Minibinder mutations against Mycobacteroides LppU

A lone tryptophan sits in a loop of the binding site on LppU, a Mycobacteroides lipoprotein, beside strands that mix hydrophobic and polar side chains. A helical minibinder of 81 residues was varied against this site. All structures and binding outcomes described here came from computation, not measurement.

Target sequence, possibly one domain of the protein: MSKAECGAPDDNYIVVQQTRNRDECVADVDYKFWSTTADGHEYAVCMDYHWIRDTCLSITKRDSHRVSCDDASQPGREKPVRLVVDTTSLSRCPDGGFAHPVRKFSVCTQTQK

Starting binder: RLLSYTEAASEVHIRISEALERRDKKAAQRIYGAFKAYLFEVPFEEAKRRLLDYVRRKFSPEIYREVKEILERIEVVDERR

Predicted complex (target, then binder):
């Protein structure tokens, strides 16, 4: 992944930290990118998925991107249902989702078929 | 300066992390969660108002002042995404 691709203006991610080292990202971020500057210093961008009500993200191991919830050609389509605070688990997410046990919030989603 | 919704949301999260995480990680966590939940439910400027009210009620005056200063510096071009 090039530096230009990571951090490009799109709405798939919200940046939550900018750090000098990737190890400084909070452990439960959804995605991170790191690289080195021309003078050899590492930097890292720590990100969560950008969940928007009534839209879907196609989430794979490689990346995520905004898609129509109805686009059956896209894999891993998740539609956010609610954001639950003060939890470390998905116990309040009957259809699954994404837990953040360090920052203690979970995103309940519904996988689109 | 006016920012896109995504830039503004990112800036708020980054500034809260810079201001609070090393000093009061529990407060930072709760404030992150509350803001994300409000942004999911209401437009950006309303989310800021709700977050400030939440922080005023639940945290120290010092934390409230820091969050208020962060939020006052950040405005969006379009508060809906």
């Amino acid at each position: 992944m090039s530096k230009a691709e990571c951090g490009a203006p799109d709405d798939n991610y919200i940046v939550v930290q900018q750090t000098r080292n990737r190890d400084e990202c909070v452990a439960d971020v959804d995605y991170k990118f790191w690289s080195t500057t021309a003078d050899g210093h590492e930097y890292a961008v720590c990100m969560d998925y950008h969940w928007i009500r009534d839209t879907c993200l196609s989430i794979t191991k490689r990346d995520s991107h905004r898609v129509s919830c109805d686009d059956a050609s896209q894999p891993g389509r998740e539609k956010p249902v609610r954001l639950v605070v003060d939890t470390t688990s998905l116990s309040r997410c009957p259809d699954g989702g994404f837990a953040h046990p360090v920052r203690k919030f979970s995103v309940c989603t519904q996988t689109q078929k | 300066r006016l920012l896109s919704y995504t830039e503004a949301a990112s800036e708020v999260h980054i500034r809260i992390s810079e201001a609070l995480e090393r000093r009061d990680k529990k407060a930072a966590q709760r404030i992150y969660g509350a803001f994300k939940a409000y942004l999911f439910e209401v437009p950006f400027e309303e989310a800021k108002r709700r977050l400030l009210d939440y922080v005023r009620r639940k945290f120290s005056p010092e934390i409230y002042r820091e969050v208020k200063e962060i939020l006052e510096r950040i405005e969006v071009v379009d508060e809906r995404r």

Each variant was built on and compared with the template, meaning the best design up to that point. Mutations always refer to the binder.

T6V + R22Q changed two positions in helix 1. T6 only grazed target D10, D11, Y13, I14 and H50, and R22 had no lasting contact. The pair left the predicted hold on the target tighter and became the template. V6 packed on target I14, while Q22 made no steady contact. Swapping a hydroxyl for a methyl beside a hydrophobic residue may have helped, but neither mutation was tested alone.

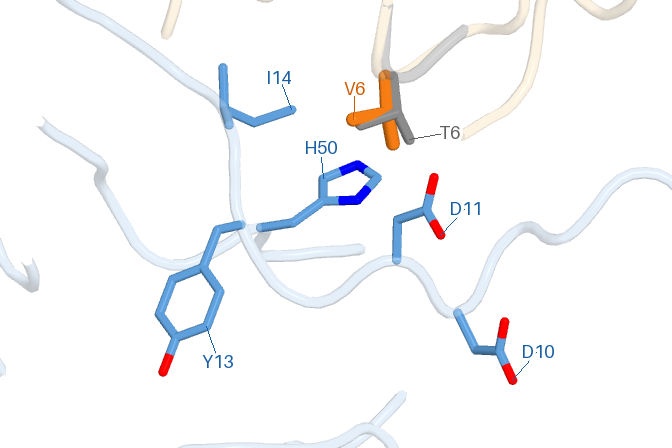
T6V beside target D10, D11, Y13, I14 and H50, with the old side chain gray, the new one orange and target residues blue. Here and below, any dashes link polar atoms that lie close in one sampled model; the text counts only contacts that most of the models share.

S10V replaced a helix 1 serine that packed on target V15 and hydrogen-bonded to its backbone. It yielded a much looser predicted binder, for which no reliable binding position emerged. Valine has no hydroxyl, so the likely cost was the bond to the target strand.

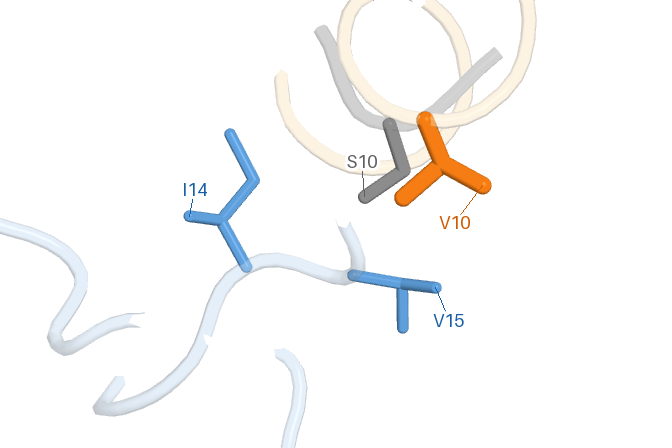
S10V with target I14 and V15.

K36F, in helix 2, replaced a lysine that formed a salt bridge with target D48 and packed on L83 and F105. The substitution greatly enhanced predicted affinity and was carried forward. F36 packed on target I14, D48, W51 and F105, and binder Y32 gained a hydrogen bond to target Q17, although V6 left target I14. These mostly hydrophobic surroundings probably suited a ring better than a charge, even at the price of the salt bridge.

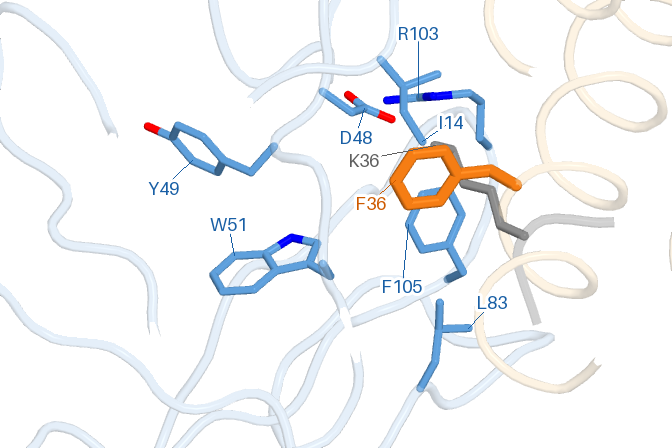
K36F among target I14, D48, W51, L83 and F105.

I14L altered the helix 1 isoleucine lying against target V15, Q17 and Q18. Versus the template, this variant was predicted to be a far weaker binder. Leucine touched the same residues, so the contacts did not explain the loss. The position of the side-chain branch may have mattered to the fit.

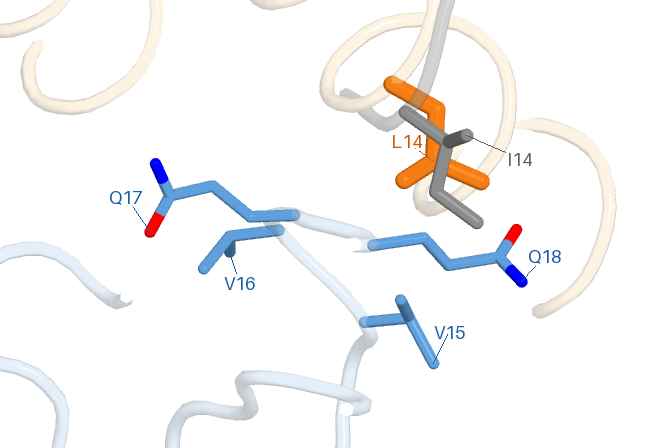
I14L against target V15, V16, Q17 and Q18.

A9G + E41M changed a helix 1 alanine that packed on target I14 and a helix 2 glutamate paired with target R53. The modelled hold became much looser, and the binder could not be placed with confidence. Glycine removes a packing methyl and tends to destabilize helices, while methionine cannot form a salt bridge. Either could have contributed.

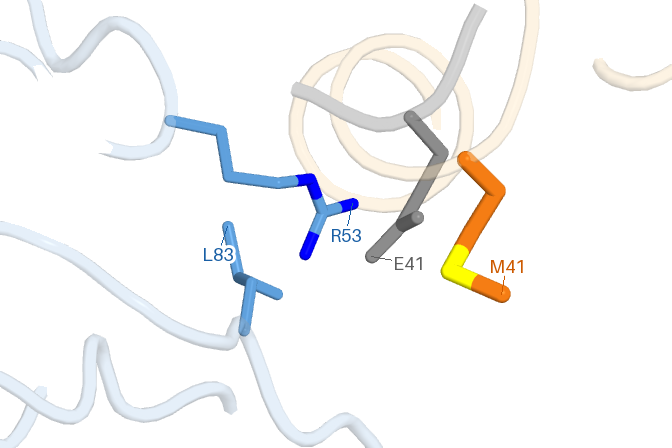
E41M near target R53 and L83, with the variant laid onto the earlier design's pose.

A37F + E41Y put rings into helix 2, where A37 rested on target L83 and E41 paired with target R53. Applied to the template, they yielded a far looser binder in the prediction. F37 reached target L83 and V85, and position 41 traded its salt bridge for a hydrogen bond involving backbone with R53. Binder I14 and Y32 lost contacts with target Q17, suggesting that the added bulk shifted the binder.

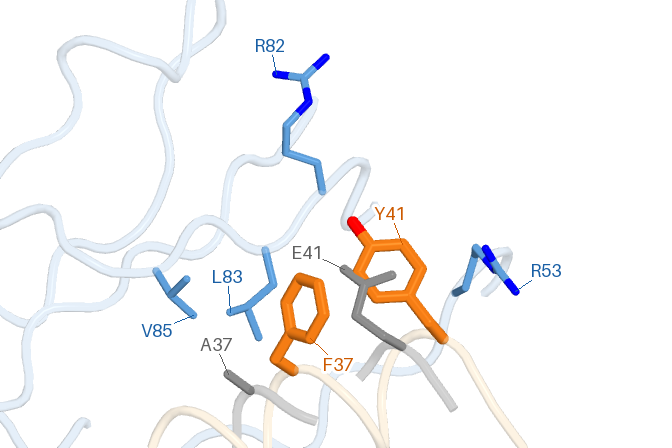
A37F + E41Y with target R53, R82, L83 and V85.

F40Y + R81K changed a helix 2 ring that lay on target W51, R53, P80, R82 and L83, and the terminal arginine, which touched target H50 and I52. The substitutions reduced predicted affinity. Y40 kept the ring's contacts, added target V81 and hydrogen-bonded to the backbone of P80, but K81 made no lasting contact. The lost terminal contacts or the cost of burying a hydroxyl might have outweighed the new bond.

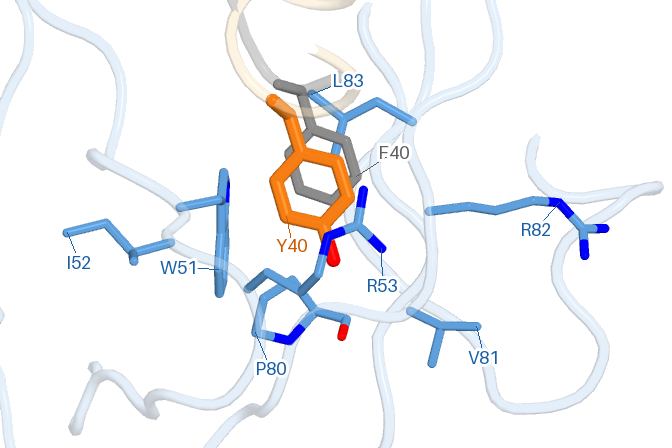
F40Y among target W51, I52, R53, P80, R82 and L83.

S10F returned to the serine bonded to the backbone of target V15. Against the template, the variant was computed to be a much weaker binder. As with valine, no dependable binding position was found. Both replacements lacked the hydroxyl and added bulk, which pointed to a need for a small hydrogen-bonding residue.

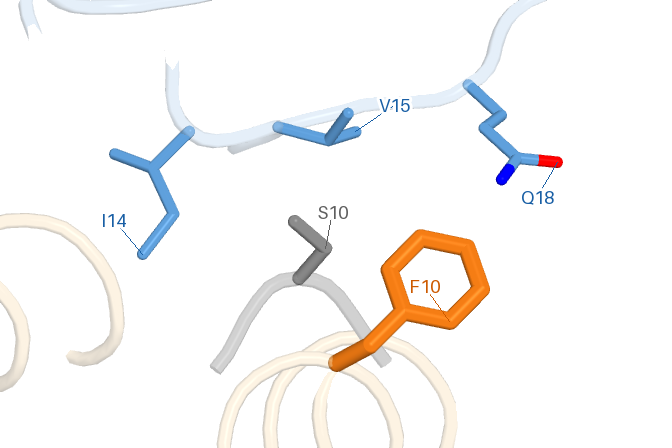
S10F with target I14, V15 and Q18.

Y32R replaced a helix 2 tyrosine that packed on target V16, Q17 and R103 and hydrogen-bonded to Q17. It left the expected hold on the target looser. R32 kept only the packing on Q17. A positive charge was plausibly a poor match for hydrophobic V16 and positively charged R103.

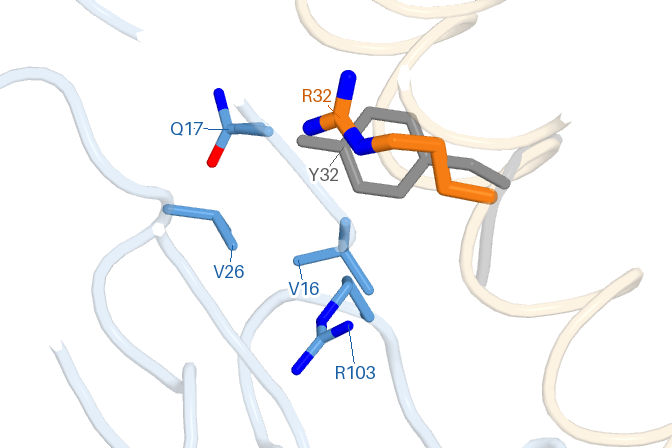
Y32R near target V16, Q17, V26 and R103.

V6S + F36Q introduced polar side chains where V6 now touched target D11 and F36 packed on target I14, D48, W51 and F105. The pair yielded a much looser predicted binder. S6 hydrogen-bonded to target H50 and the backbone of D10, but Q36 only brushed L83, and binder I14 and Y32 came away from target Q17. The new bonds apparently did not repay the lost packing, though the cost could not be assigned to either mutation.

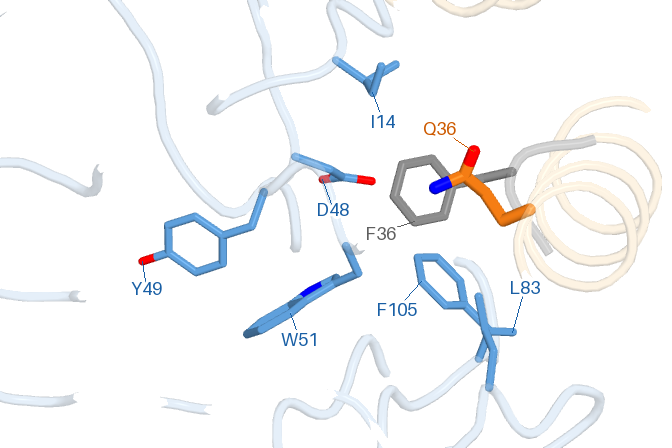
F36Q among target I14, D48, W51, L83 and F105.

G33I + F40N changed a helix 2 glycine that skimmed target R103 and F105, and the ring lying on target W51, R53, P80, R82 and L83. The substitutions sharply reduced modelled affinity, leaving no trustworthy placement of the binder. Isoleucine may have been too large for the space above the glycine, and asparagine too small and polar to replace the ring. The effects were not separated.

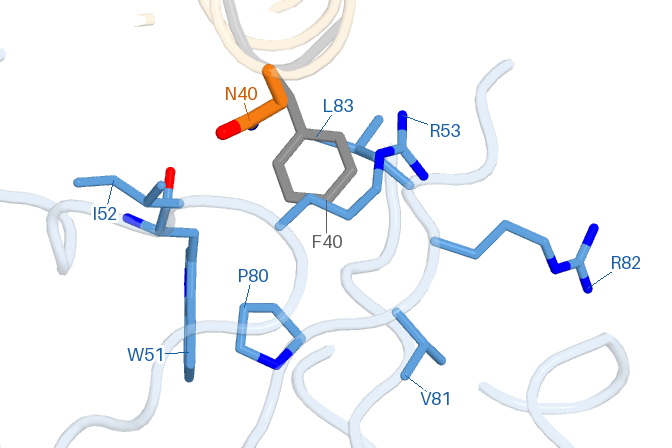
F40N near target W51, R53, P80, R82 and L83, with the variant laid onto the earlier design's pose.

A9E replaced the alanine packed on target I14. Versus the template, it was predicted to be by far the weaker binder. E9 still touched target I14 and gained a hydrogen bond to H50, but binder Y5 lost H50, and binder I14 and Y32 lost contacts with target Q17. A long, charged side chain probably disturbed the close approach of helix 1.

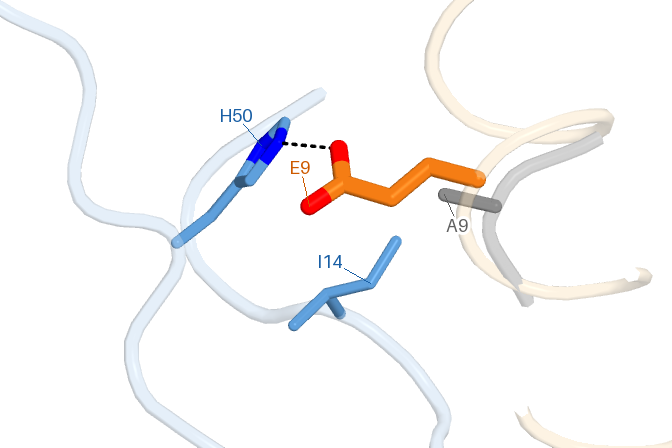
A9E with target I14 and H50.

Y32M + A37V changed the tyrosine on target V16, Q17 and R103 and the alanine on target L83. The predicted hold became tighter, and this variant became the template. M32 kept the tyrosine's packing without its hydrogen bond, while V37 spread over target L83, V85 and F105. Binder Q29 and R30 gained packing on the target's V102 to K104 stretch, and E41 lost its salt bridge. Better hydrophobic fit was a likely reason, though the credit belonged to the pair.

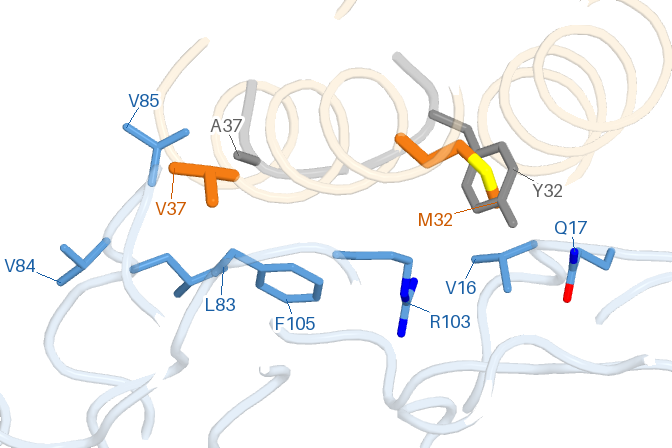
Y32M + A37V with target V16, Q17, L83, V85, R103 and F105.

S10V + E41F altered the serine bonded to target V15 and a glutamate that by now only grazed target R53 and L83. Together they yielded a far looser binder in the model. F41 packed on L83 and had a hydrogen bond involving backbone with R53. V10 packed on V15 without bonding to it, and binder A9, I14 and S17 all lost contacts. This fitted the earlier results at position 10, although E41F may have contributed.

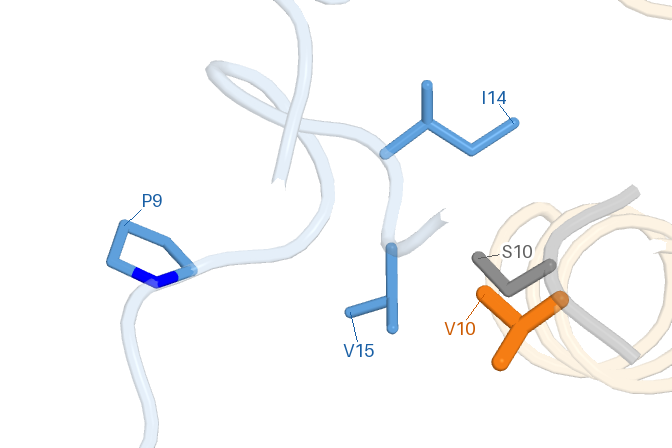
S10V with target P9, I14 and V15.

E7L + R30E changed a helix 1 glutamate with no stable contact and a helix 2 arginine that paired with target D86 while lying against like-charged K104. The substitutions were roughly neutral for predicted affinity, and the template was kept. L7 made no steady contact either. E30 paired with K104 and sat near like-charged D86, so the reversal seemingly exchanged one attraction and repulsion for another.

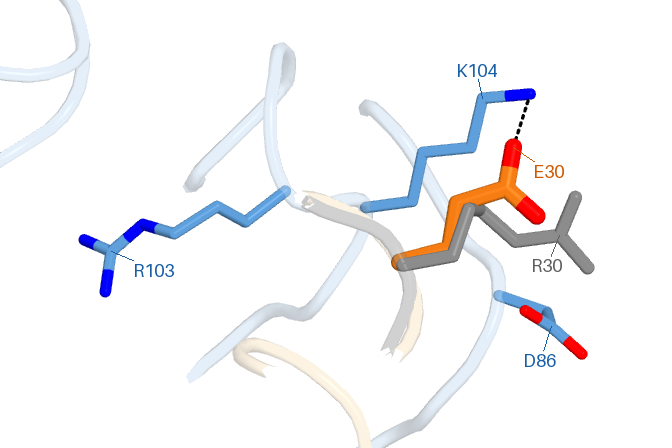
R30E near target D86, R103 and K104.

Q29A shortened a helix 2 glutamine that packed on target V26, V102 and R103. The variant was predicted to be about as good a binder as the template, which was retained. A29 lost V26 but still touched V102 and R103, and binder E21 gained a hydrogen bond to target Q17. The outer part of the glutamine probably contributed little.

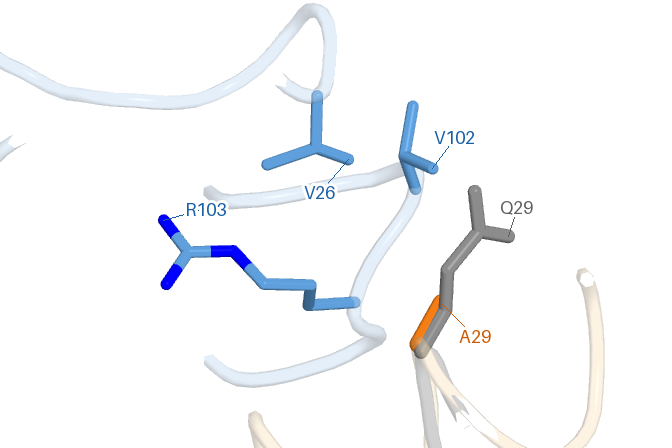
Q29A with target V26, V102 and R103.

M32E + A34L changed the methionine on target V16, Q17 and R103 and a helix 2 alanine in slight contact with target V85. The computed hold became looser. L34 packed on V85, but E32 only grazed V16 and formed no salt bridge with R103. Binder R30 also left target K104, and Y54 in helix 3 lost its hydrogen bond to target D86. As with arginine, a charge at position 32 seemed to cost packing, though the leucine may also have disturbed the fit.

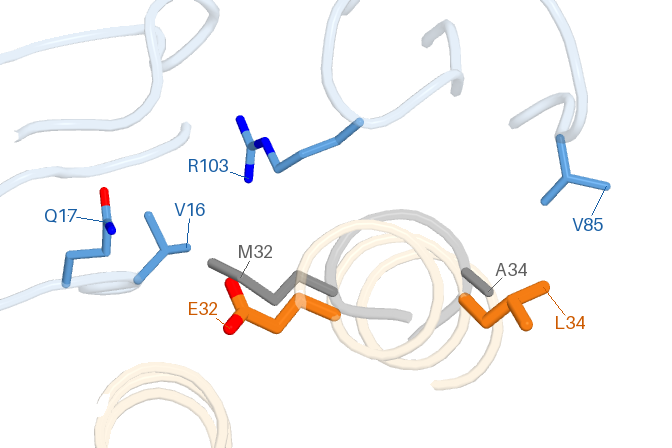
M32E + A34L with target V16, Q17, V85 and R103.

F36Q + R81Q replaced the ring on target I14, D48, W51, L83 and F105 and the terminal arginine on target I52. The pair yielded a binder predicted to be about equivalent to the template, which stayed in place. Q36 hydrogen-bonded to D48 and packed on F105, while Q81 kept I52 and hydrogen-bonded to target H50. These bonds may have offset the lost ring packing. Glutamine at 36 had fared much worse alongside V6S on an earlier template, so its effect appeared to depend on the rest of the binder.

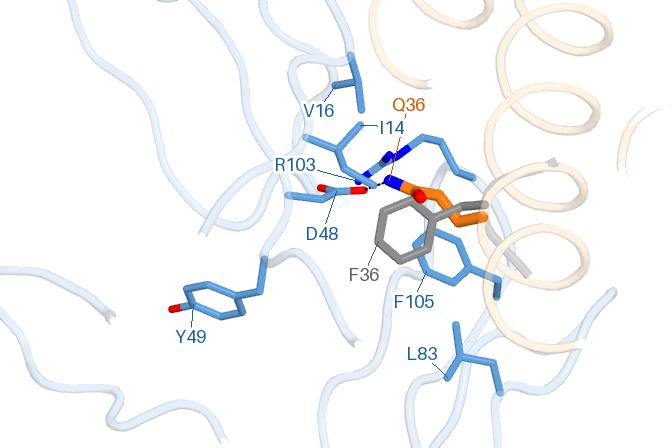
F36Q among target I14, D48, L83 and F105.

The best design overall carried T6V + R22Q + Y32M + K36F + A37V. It was predicted to bind far better than the starting binder, and its interface was modelled with confidence.

Final binder: RLLSYVEAASEVHIRISEALEQRDKKAAQRIMGAFFVYLFEVPFEEAKRRLLDYVRRKFSPEIYREVKEILERIEVVDERR

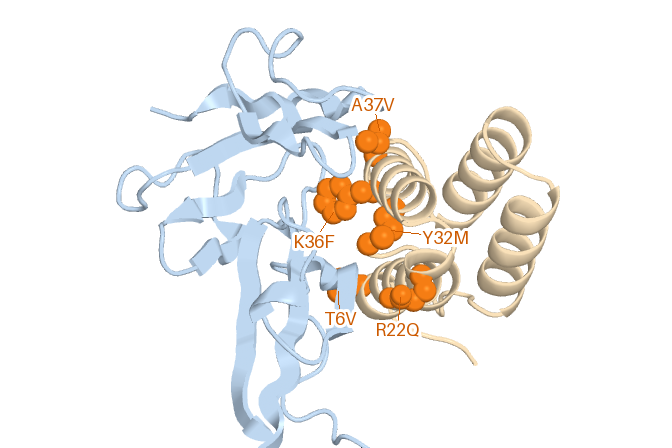
The whole final complex, with the target pale blue, the binder pale orange and side chains that differ from the start as orange spheres.

The predictions favored a close fit of helix 1 along the target strand from I14 to Q18. That meant alanine at binder position 9, serine at 10 for the bond to the backbone of target V15, and isoleucine at 14. A charge at 9, hydrophobic replacements at 10 and even leucine at 14 were changes to avoid.

On helix 2, the predictions favored hydrophobic coverage of the target surface around W51, L83, V85 and F105. Phenylalanine at binder position 36 clearly beat lysine, although glutamine was tolerated in one combination. Position 32 suited an uncharged packing residue, with methionine doing best in partnership with valine at 37. Phenylalanine remained preferred at 40, and paired changes that added a large side chain at 33, 37 or 41 fared poorly. Positions 7, 29 and 30 appeared more forgiving. Across these predictions, a new hydrogen bond was seldom worth disturbing existing packing.